Nanobody variants against UPF0235 protein EOO59_01235

We begin with a 120-residue nanobody for which the modelling finds no settled position on its target, the UPF0235 protein EOO59_01235 from Cytophagales. Every structure here, and every gain, loss or tie, is a computed estimate rather than a measurement.

The target sequence: MTLHLHAKPNARRNQLLPGPDGRWTVRLAAPPQAGQANAELLAFLAGVFGVPKRDVQLLSGHAAPFKKVEIRGLSDEAGTQLLARYGP

The starting nanobody: QVQLVESGGGMVQPGGSLRLSCAASGFTFSKSYMSWVRRAPGKGPEWVSTIDLSGGDTDYADSVKGRFTISRDNAKNTLYLQMNSLKPEDTALYYCAKEDDNGKPGEEYWGQGTQVTVSS

Predicted starting complex, target first:
């Protein structure tokens, strides 16, 4: 499963939020320096999707706020159903 | 037990303003992050804004930044969204949302929504 997201660092806690056109917003409790925010993002998404951290990979946007992330070990249907609970 | 009741929606001309309210009960409001989420006709949910426990940390979707202001009154257990300079693309059902921090992924609470219609 692939997620397109807008990462927002320096939040007080991690939040996964629905956005327009299938893009998600992720607020991250980590400083904006690329290595720290990226590590927090991958760990957070692993917890959200219930997969090992090694199954969450940053595909693009290592130094940019708009990122593409792959979640392995999860069917697209299971991932979509989980994400549907983050909104009305 | 969690109840969220949105109000303040209505019809307004482009450029107009509305103030949405959300009455909360069944949980400790002052210890919860609160959000506004909207759903336009035929579209998926879209996050609008988030506010922390005290109101010191607020954030907005790019599409509403500078036009919308989220606020809260913890003494009244009420969340607000001031919407200014409204556009037709802001037409949606607006939901007040509480995130469950103890929670399993995907356990959020929201109300029935209040309709905002921006039309000339």
């Amino acid at each position: 499963m692939t997620l397109h997201l807008h990462a927002k660092p320096n939040a007080r806690r991690n939040q996964l939020l629905p956005g327009p056109d299938g893009r998600w917003t992720v607020r991250l409790a980590a400083p904006p320096q690329a290595g720290q925010a990226n590590a927090e993002l991958l760990a957070f998404l692993a917890g959200v999707f219930g997969v090992p951290k090694r199954d969450v990979q940053l595909l693009s946007g290592h130094a940019a706020p708009f990122k593409k992330v792959e979640i392995r070990g999860l069917s697209d249907e299971a991932g979509t159903q989980l994400l549907a609970r983050y909104g009305p | 037990q969690v109840q969220l009741v949105e109000s303040g929606g209505g019809m307004v001309q482009p450029g107009g303003s509305l103030r949405l309210s959300c009455a909360a009960s069944g949980f400790t409001f002052s210890k919860s992050y609160m959000s506004w989420v909207r759903r336009a006709p035929g579209k998926g949910p879209e996050w609008v804004s988030t506010i922390d426990l005290s109101g010191g940390d607020t954030d907005y979707a790019d599409s509403v930044k500078g036009r919308f202001t989220i606020s809260r009154d913890n003494a009244k257990n009420t969340l607000y969204l001031q919407m200014n300079s409204l556009k037709p693309e802001d037409t949606a059902l607006y939901y007040c949302a509480k995130e469950d921090d103890n929670g399993k992924p995907g356990e959020e609470y929201w109300g029935q929504g209040t309709q905002v219609t921006v039309s000339s």

Numbering runs sequentially along each chain, without an antibody scheme. We compare each design with the baseline, the best design up to that point.

1. We start with G106L, at a CDR3 glycine with no assignable target contacts. Predicted affinity is lower. The nanobody still has no reliable placement, so contacts cannot tell us why, and Gly106 stays.

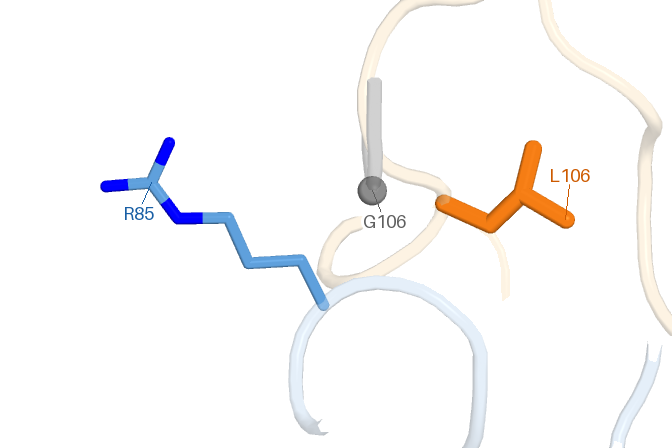
G106L near target Arg85, with the old binder laid onto the new pose, the old residue gray, the new orange and the target blue. Throughout, dashed lines are the polar contacts of just the one model drawn; the text follows the consensus of the predictions, so the two can differ.

2. Next door, E107L replaces a CDR3 glutamate, also without a defined partner. This design is expected to be a stronger binder and becomes the baseline. The nanobody now takes a definite position, with its Leu107 against target Leu17. That hydrophobic strand residue probably prefers a nonpolar neighbor to a charged one.

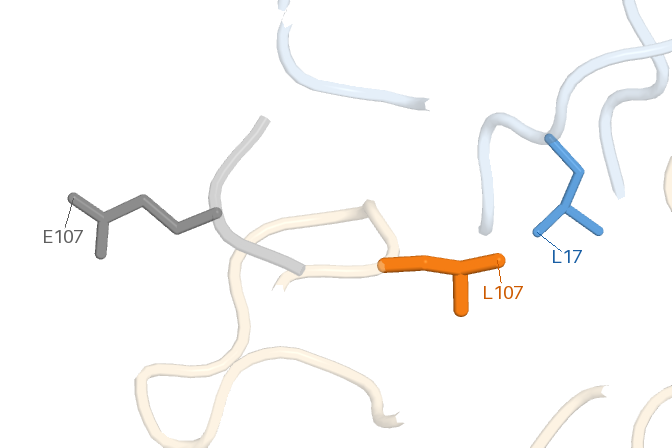
E107L beside target Leu17, with the old binder laid onto the new pose.

3. D57G/D59T changes CDR2, where Asp57 rests on target Arg12 and forms a salt bridge with target Arg27, while Asp59 bridges to target Lys8 and Arg27. Predicted affinity is far lower. No reliable pose remains, plausibly because this basic patch loses its countercharges, though we cannot divide the cost between the substitutions.

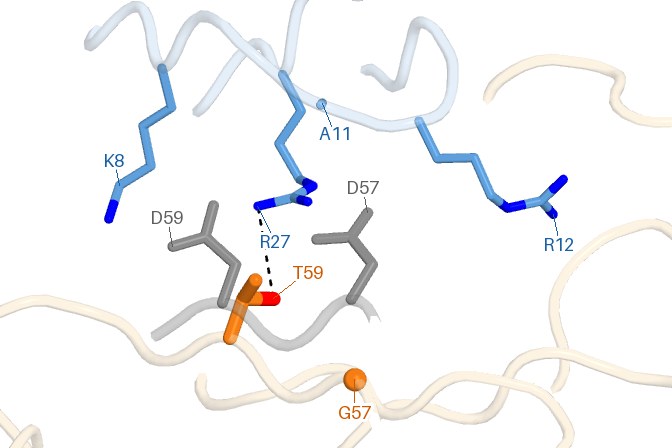
D57G/D59T with target Lys8, Ala11, Arg12 and Arg27.

4. In CDR1, Y33I replaces a tyrosine lying against target Arg13. The substitution is computed to be unfavorable. Isoleucine still reaches that arginine, but CDR2 adjusts: its Thr50 gains contact with target Arg27, while its Asp57 and Asp59 lose their packing against target Arg12 and Arg27, respectively. The broad ring may help seat the neighboring loop.

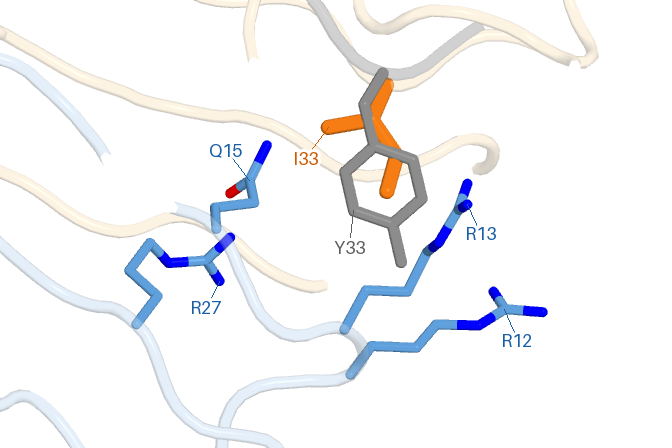
Y33I with target Arg12, Arg13, Gln15 and Arg27.

5. S54D/D100P alters Ser54 in CDR2 and Asp100 in CDR3, neither in consistent contact with the target. Predicted affinity is higher, and both substitutions join E107L in the baseline. The new residues make no lasting contact either. An acid closer to the basic patch or a stiffer CDR3 could help, but both ideas are conjecture.

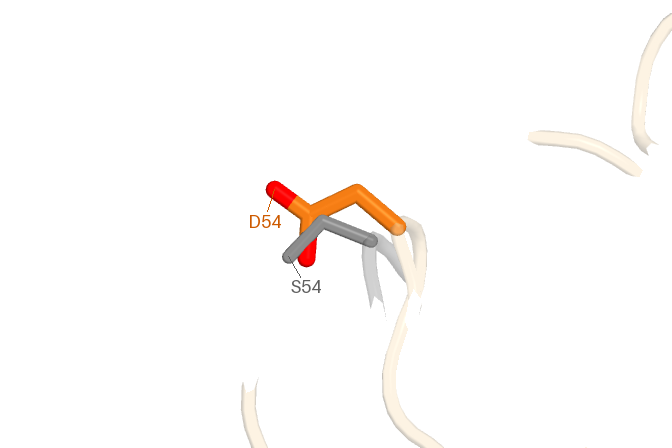
S54D, with no target residue close enough to draw.

6. K104E reverses the charge of a CDR3 lysine that has no regular target partner. Predicted affinity is essentially unchanged, so Lys104 stays. The glutamate likewise finds no partner, which may explain the tolerance. Elsewhere, binder Val37 meets target Pro18, and binder Tyr109 takes over from Tyr95 and Trp110 at the target's C-terminus.

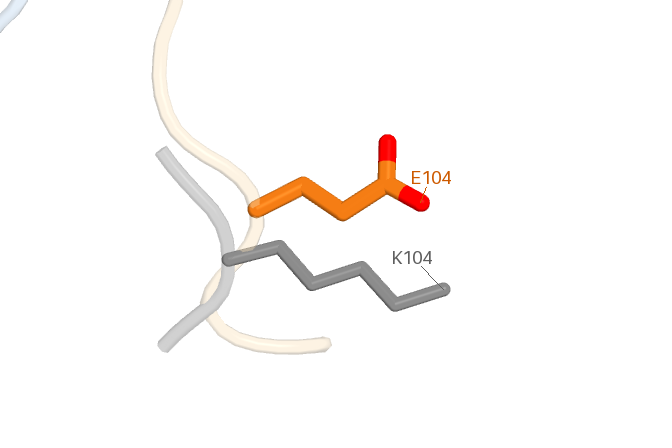
K104E, with no target residue within drawing range.

7. Also in CDR3 is E99R/G103W. Binder Glu99 forms a salt bridge with target Arg13 and a hydrogen bond with target Gln15, while binder Gly103 grazes the same arginine. We expect a much weaker binder. The complex loses its defined arrangement. Arginine facing arginine is a likely cause, although the bulky tryptophan may contribute.

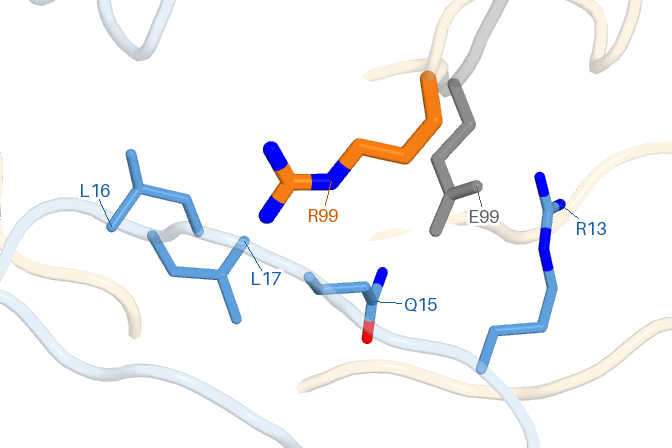
E99R with target Arg13, Gln15, Leu16 and Leu17.

8. With D52N/P105S, we change CDR2's Asp52, salt-bridged to target Arg12, and CDR3's Pro105, nestled against target Phe44 and Tyr86. The pair is computed to be strongly unfavorable. Binder Asn52 holds no steady contact, while Ser105 still touches target Phe44 and hydrogen-bonds to target Leu16 and Tyr86. Framework Trp47 leaves target Thr25 and Arg27, and target Lys8 trades binder Asp59 for Asp62, with the like-charged binder Lys65 nearby. Losing the charge, the rigid ring or both seems to shift the wider interface.

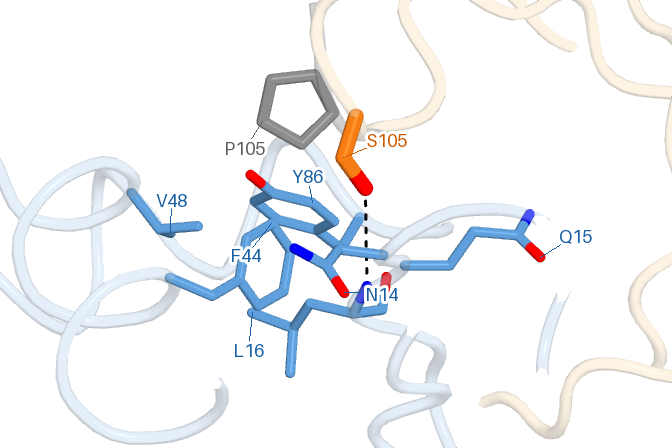
P105S with target Asn14, Gln15, Leu16, Phe44, Val48 and Tyr86.

9. E99I/G106M puts hydrophobic side chains at binder Glu99, the partner of target Arg13 and Gln15, and at binder Gly106, which brushes target Tyr86. Predicted affinity comes out much lower. The nanobody has no dependable placement. Isoleucine cannot reproduce the glutamate's polar interactions, and methionine may crowd the loop; either could be responsible.

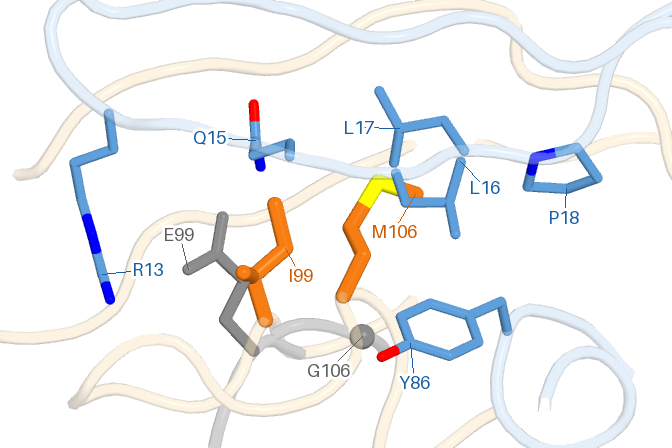
E99I/G106M with target residues including Arg13, Gln15 and Tyr86.

10. Back in CDR2, D52L/D57N replaces aspartates that meet target Arg12, Asp52 through a salt bridge and Asp57 through packing. This design is expected to be a far weaker binder. Its position becomes uncertain, perhaps because the loop now offers too little negative charge to the target's arginines.

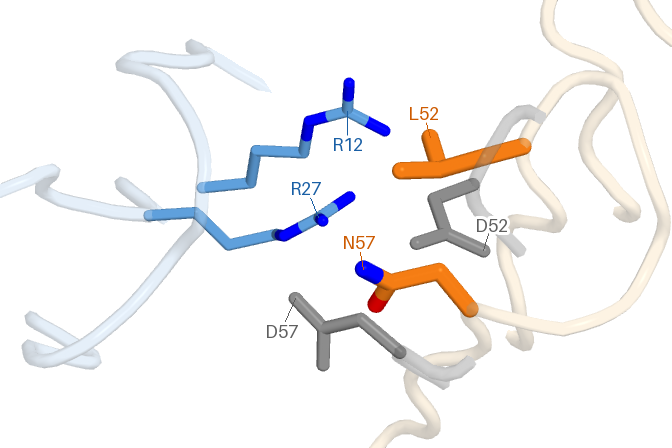
D52L/D57N with target Arg12 and Arg27.

11. D52W changes only binder Asp52, the salt-bridge partner of target Arg12. The substitution is computed to be highly unfavorable. No clear pose emerges. This position therefore matters in its own right, probably through the lost charge, the added bulk or both.

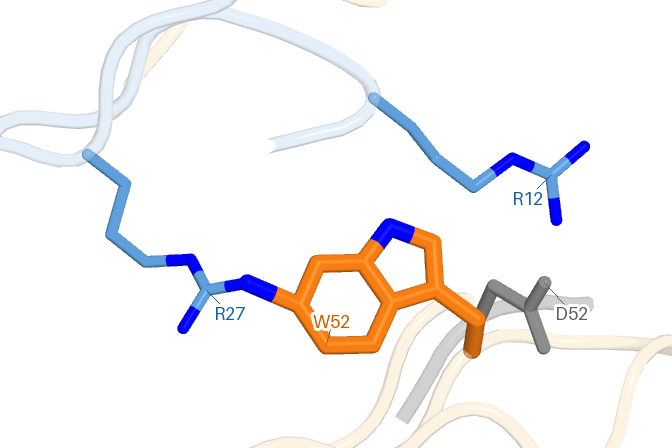
D52W with target Arg12 and Arg27.

12. T50E/G106R introduces charges at CDR2's Thr50, which lightly touches target Gln15, Leu17 and Arg27, and CDR3's Gly106, at the edge of target Tyr86. Predicted affinity is far lower. The model cannot place the binder with confidence. Long side chains may not fit these sites, in keeping with the other Gly106 variants, but neither substitution is isolated here.

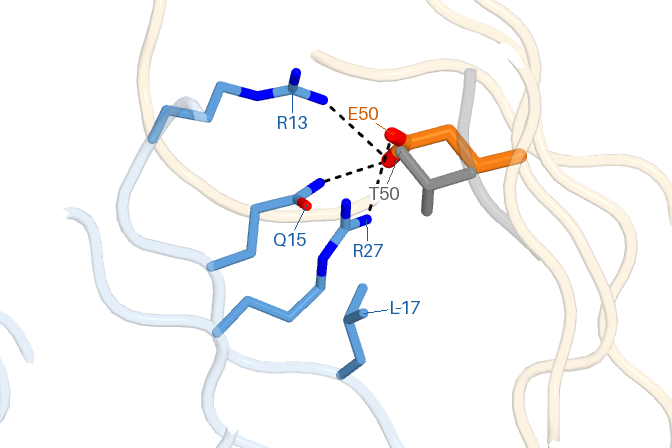
T50E with target Arg13, Gln15, Leu17 and Arg27.

13. Y33L/D52L puts leucines in place of binder Tyr33 and Asp52, which engage target Arg13 and Arg12, respectively. We expect a weaker binder. The pose survives, with binder Leu33 against target Arg13 and Gln15, and binder Leu52 against target Arg12. This packing apparently falls short of the ring and salt bridge it replaces. The loss is milder than with D52L/D57N, suggesting that D57N adds a cost there or that Y33L compensates here.

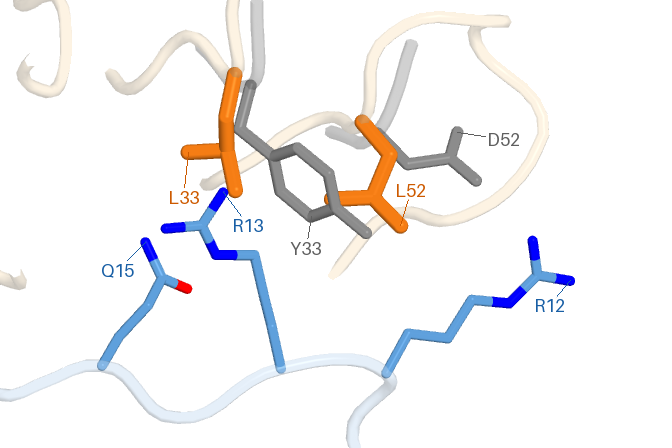
Y33L/D52L with target Arg12, Arg13 and Gln15.

14. D57W/D59W brings aromatic rings to binder Asp57, which lies on target Arg12, and binder Asp59, which pairs with target Lys8 and Arg27. The combination is computed to be very unfavorable. No settled complex results. Since small and large replacements fare alike at these positions, the missing charge is the simplest explanation.

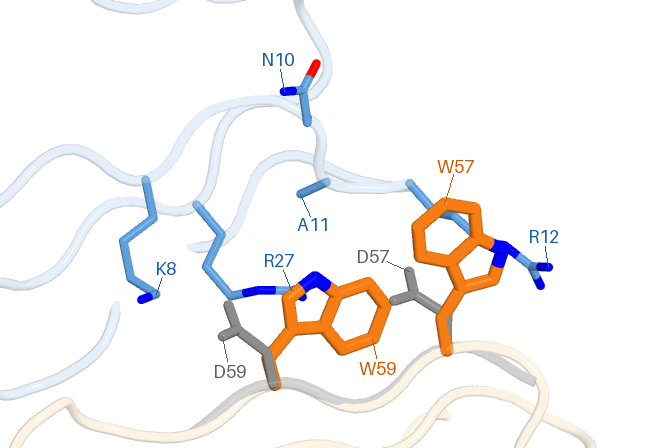
D57W/D59W with target Lys8, Asn10, Ala11, Arg12 and Arg27.

15. D52W/D59A replaces the CDR2 aspartates that bridge to target Arg12 and to target Lys8 and Arg27, respectively. Predicted affinity is much lower. The binding geometry is unresolved. D52W alone already has a large effect, so we learn little about the alanine.

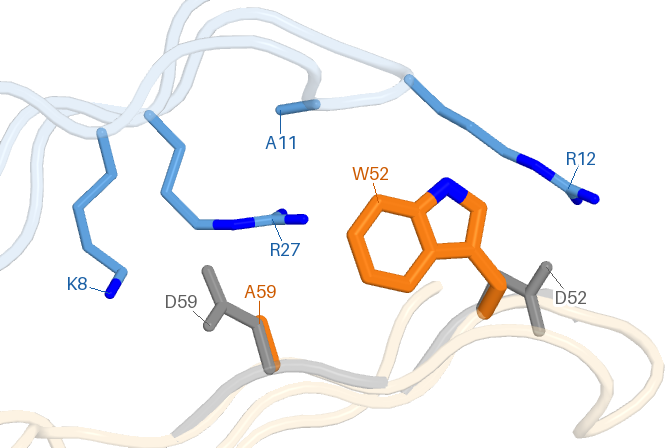
D52W/D59A with target Lys8, Ala11, Arg12 and Arg27.

16. L53G/D101Y changes Leu53 in CDR2 and Asp101 in CDR3, both without persistent target contacts. The design is expected to be a stronger binder and becomes the baseline. Neither new residue steadily touches the target, but binder Tyr33 now also reaches target Gln15. The loops may settle differently, though the contacts do not say which substitution helps.

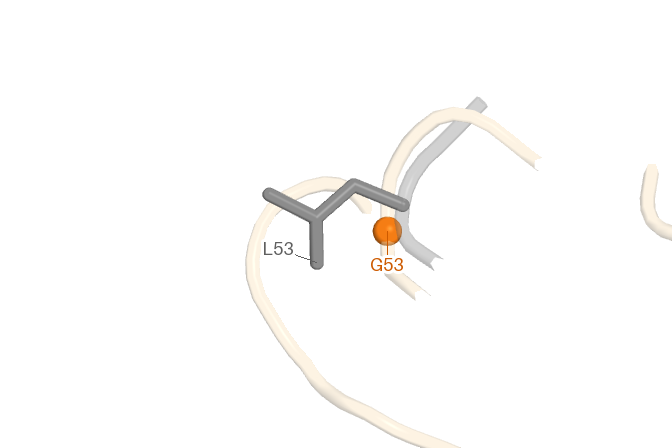
L53G, with no target residue near enough to show.

The best design overall thus carries L53G/S54D/D100P/D101Y/E107L. Its predicted affinity is far higher than that of the starting nanobody, and its interface is modelled with moderate confidence.

Its sequence: QVQLVESGGGMVQPGGSLRLSCAASGFTFSKSYMSWVRRAPGKGPEWVSTIDGDGGDTDYADSVKGRFTISRDNAKNTLYLQMNSLKPEDTALYYCAKEPYNGKPGLEYWGQGTQVTVSS

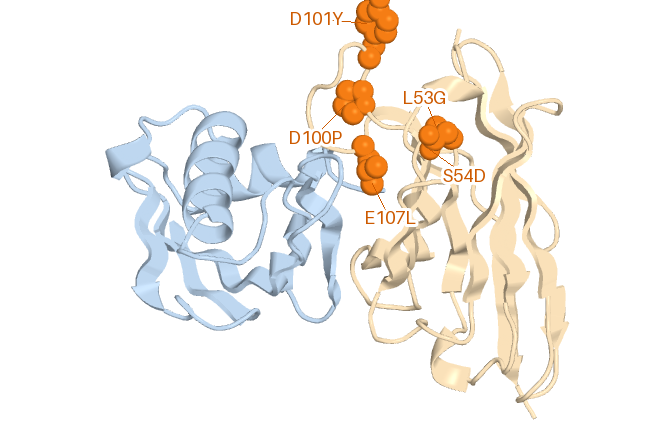
The whole final complex, with the target pale blue, the binder pale orange and side chains that differ from the start as orange spheres.

So what does this target want? The predictions chiefly favor acidic side chains facing its basic patch. In the final model, binder Asp52 and Asp54 pair with target Arg12, binder Asp57 with target Arg27, binder Asp59 with target Lys8 and Arg27, and binder Glu99 with target Arg13. Beside them, binder position 33 favors tyrosine over isoleucine, laying its ring against target Arg13 and Gln15.

The predictions also favor nonpolar contact next to that patch. Binder Pro105 sits on the target's helical Phe44 and Val48. Leucine is preferred to glutamate at binder position 107, although its contact with target Leu17 is not among the final model's main ones. The framework takes part too, at positions these designs leave untested: its Trp47 covers target Leu17, Pro18, Thr25 and Arg27, and its Val37, Arg39, Tyr95 and Trp110 gather around the target's C-terminus.

What the predictions disfavor is removing the acids at binder positions 52, 57, 59 and 99, or enlarging binder Gly106, with single substitutions supporting this only at 52 and 106. Packing may partly stand in for a salt bridge, but every design that replaces one of those acids is expected to be a weaker binder.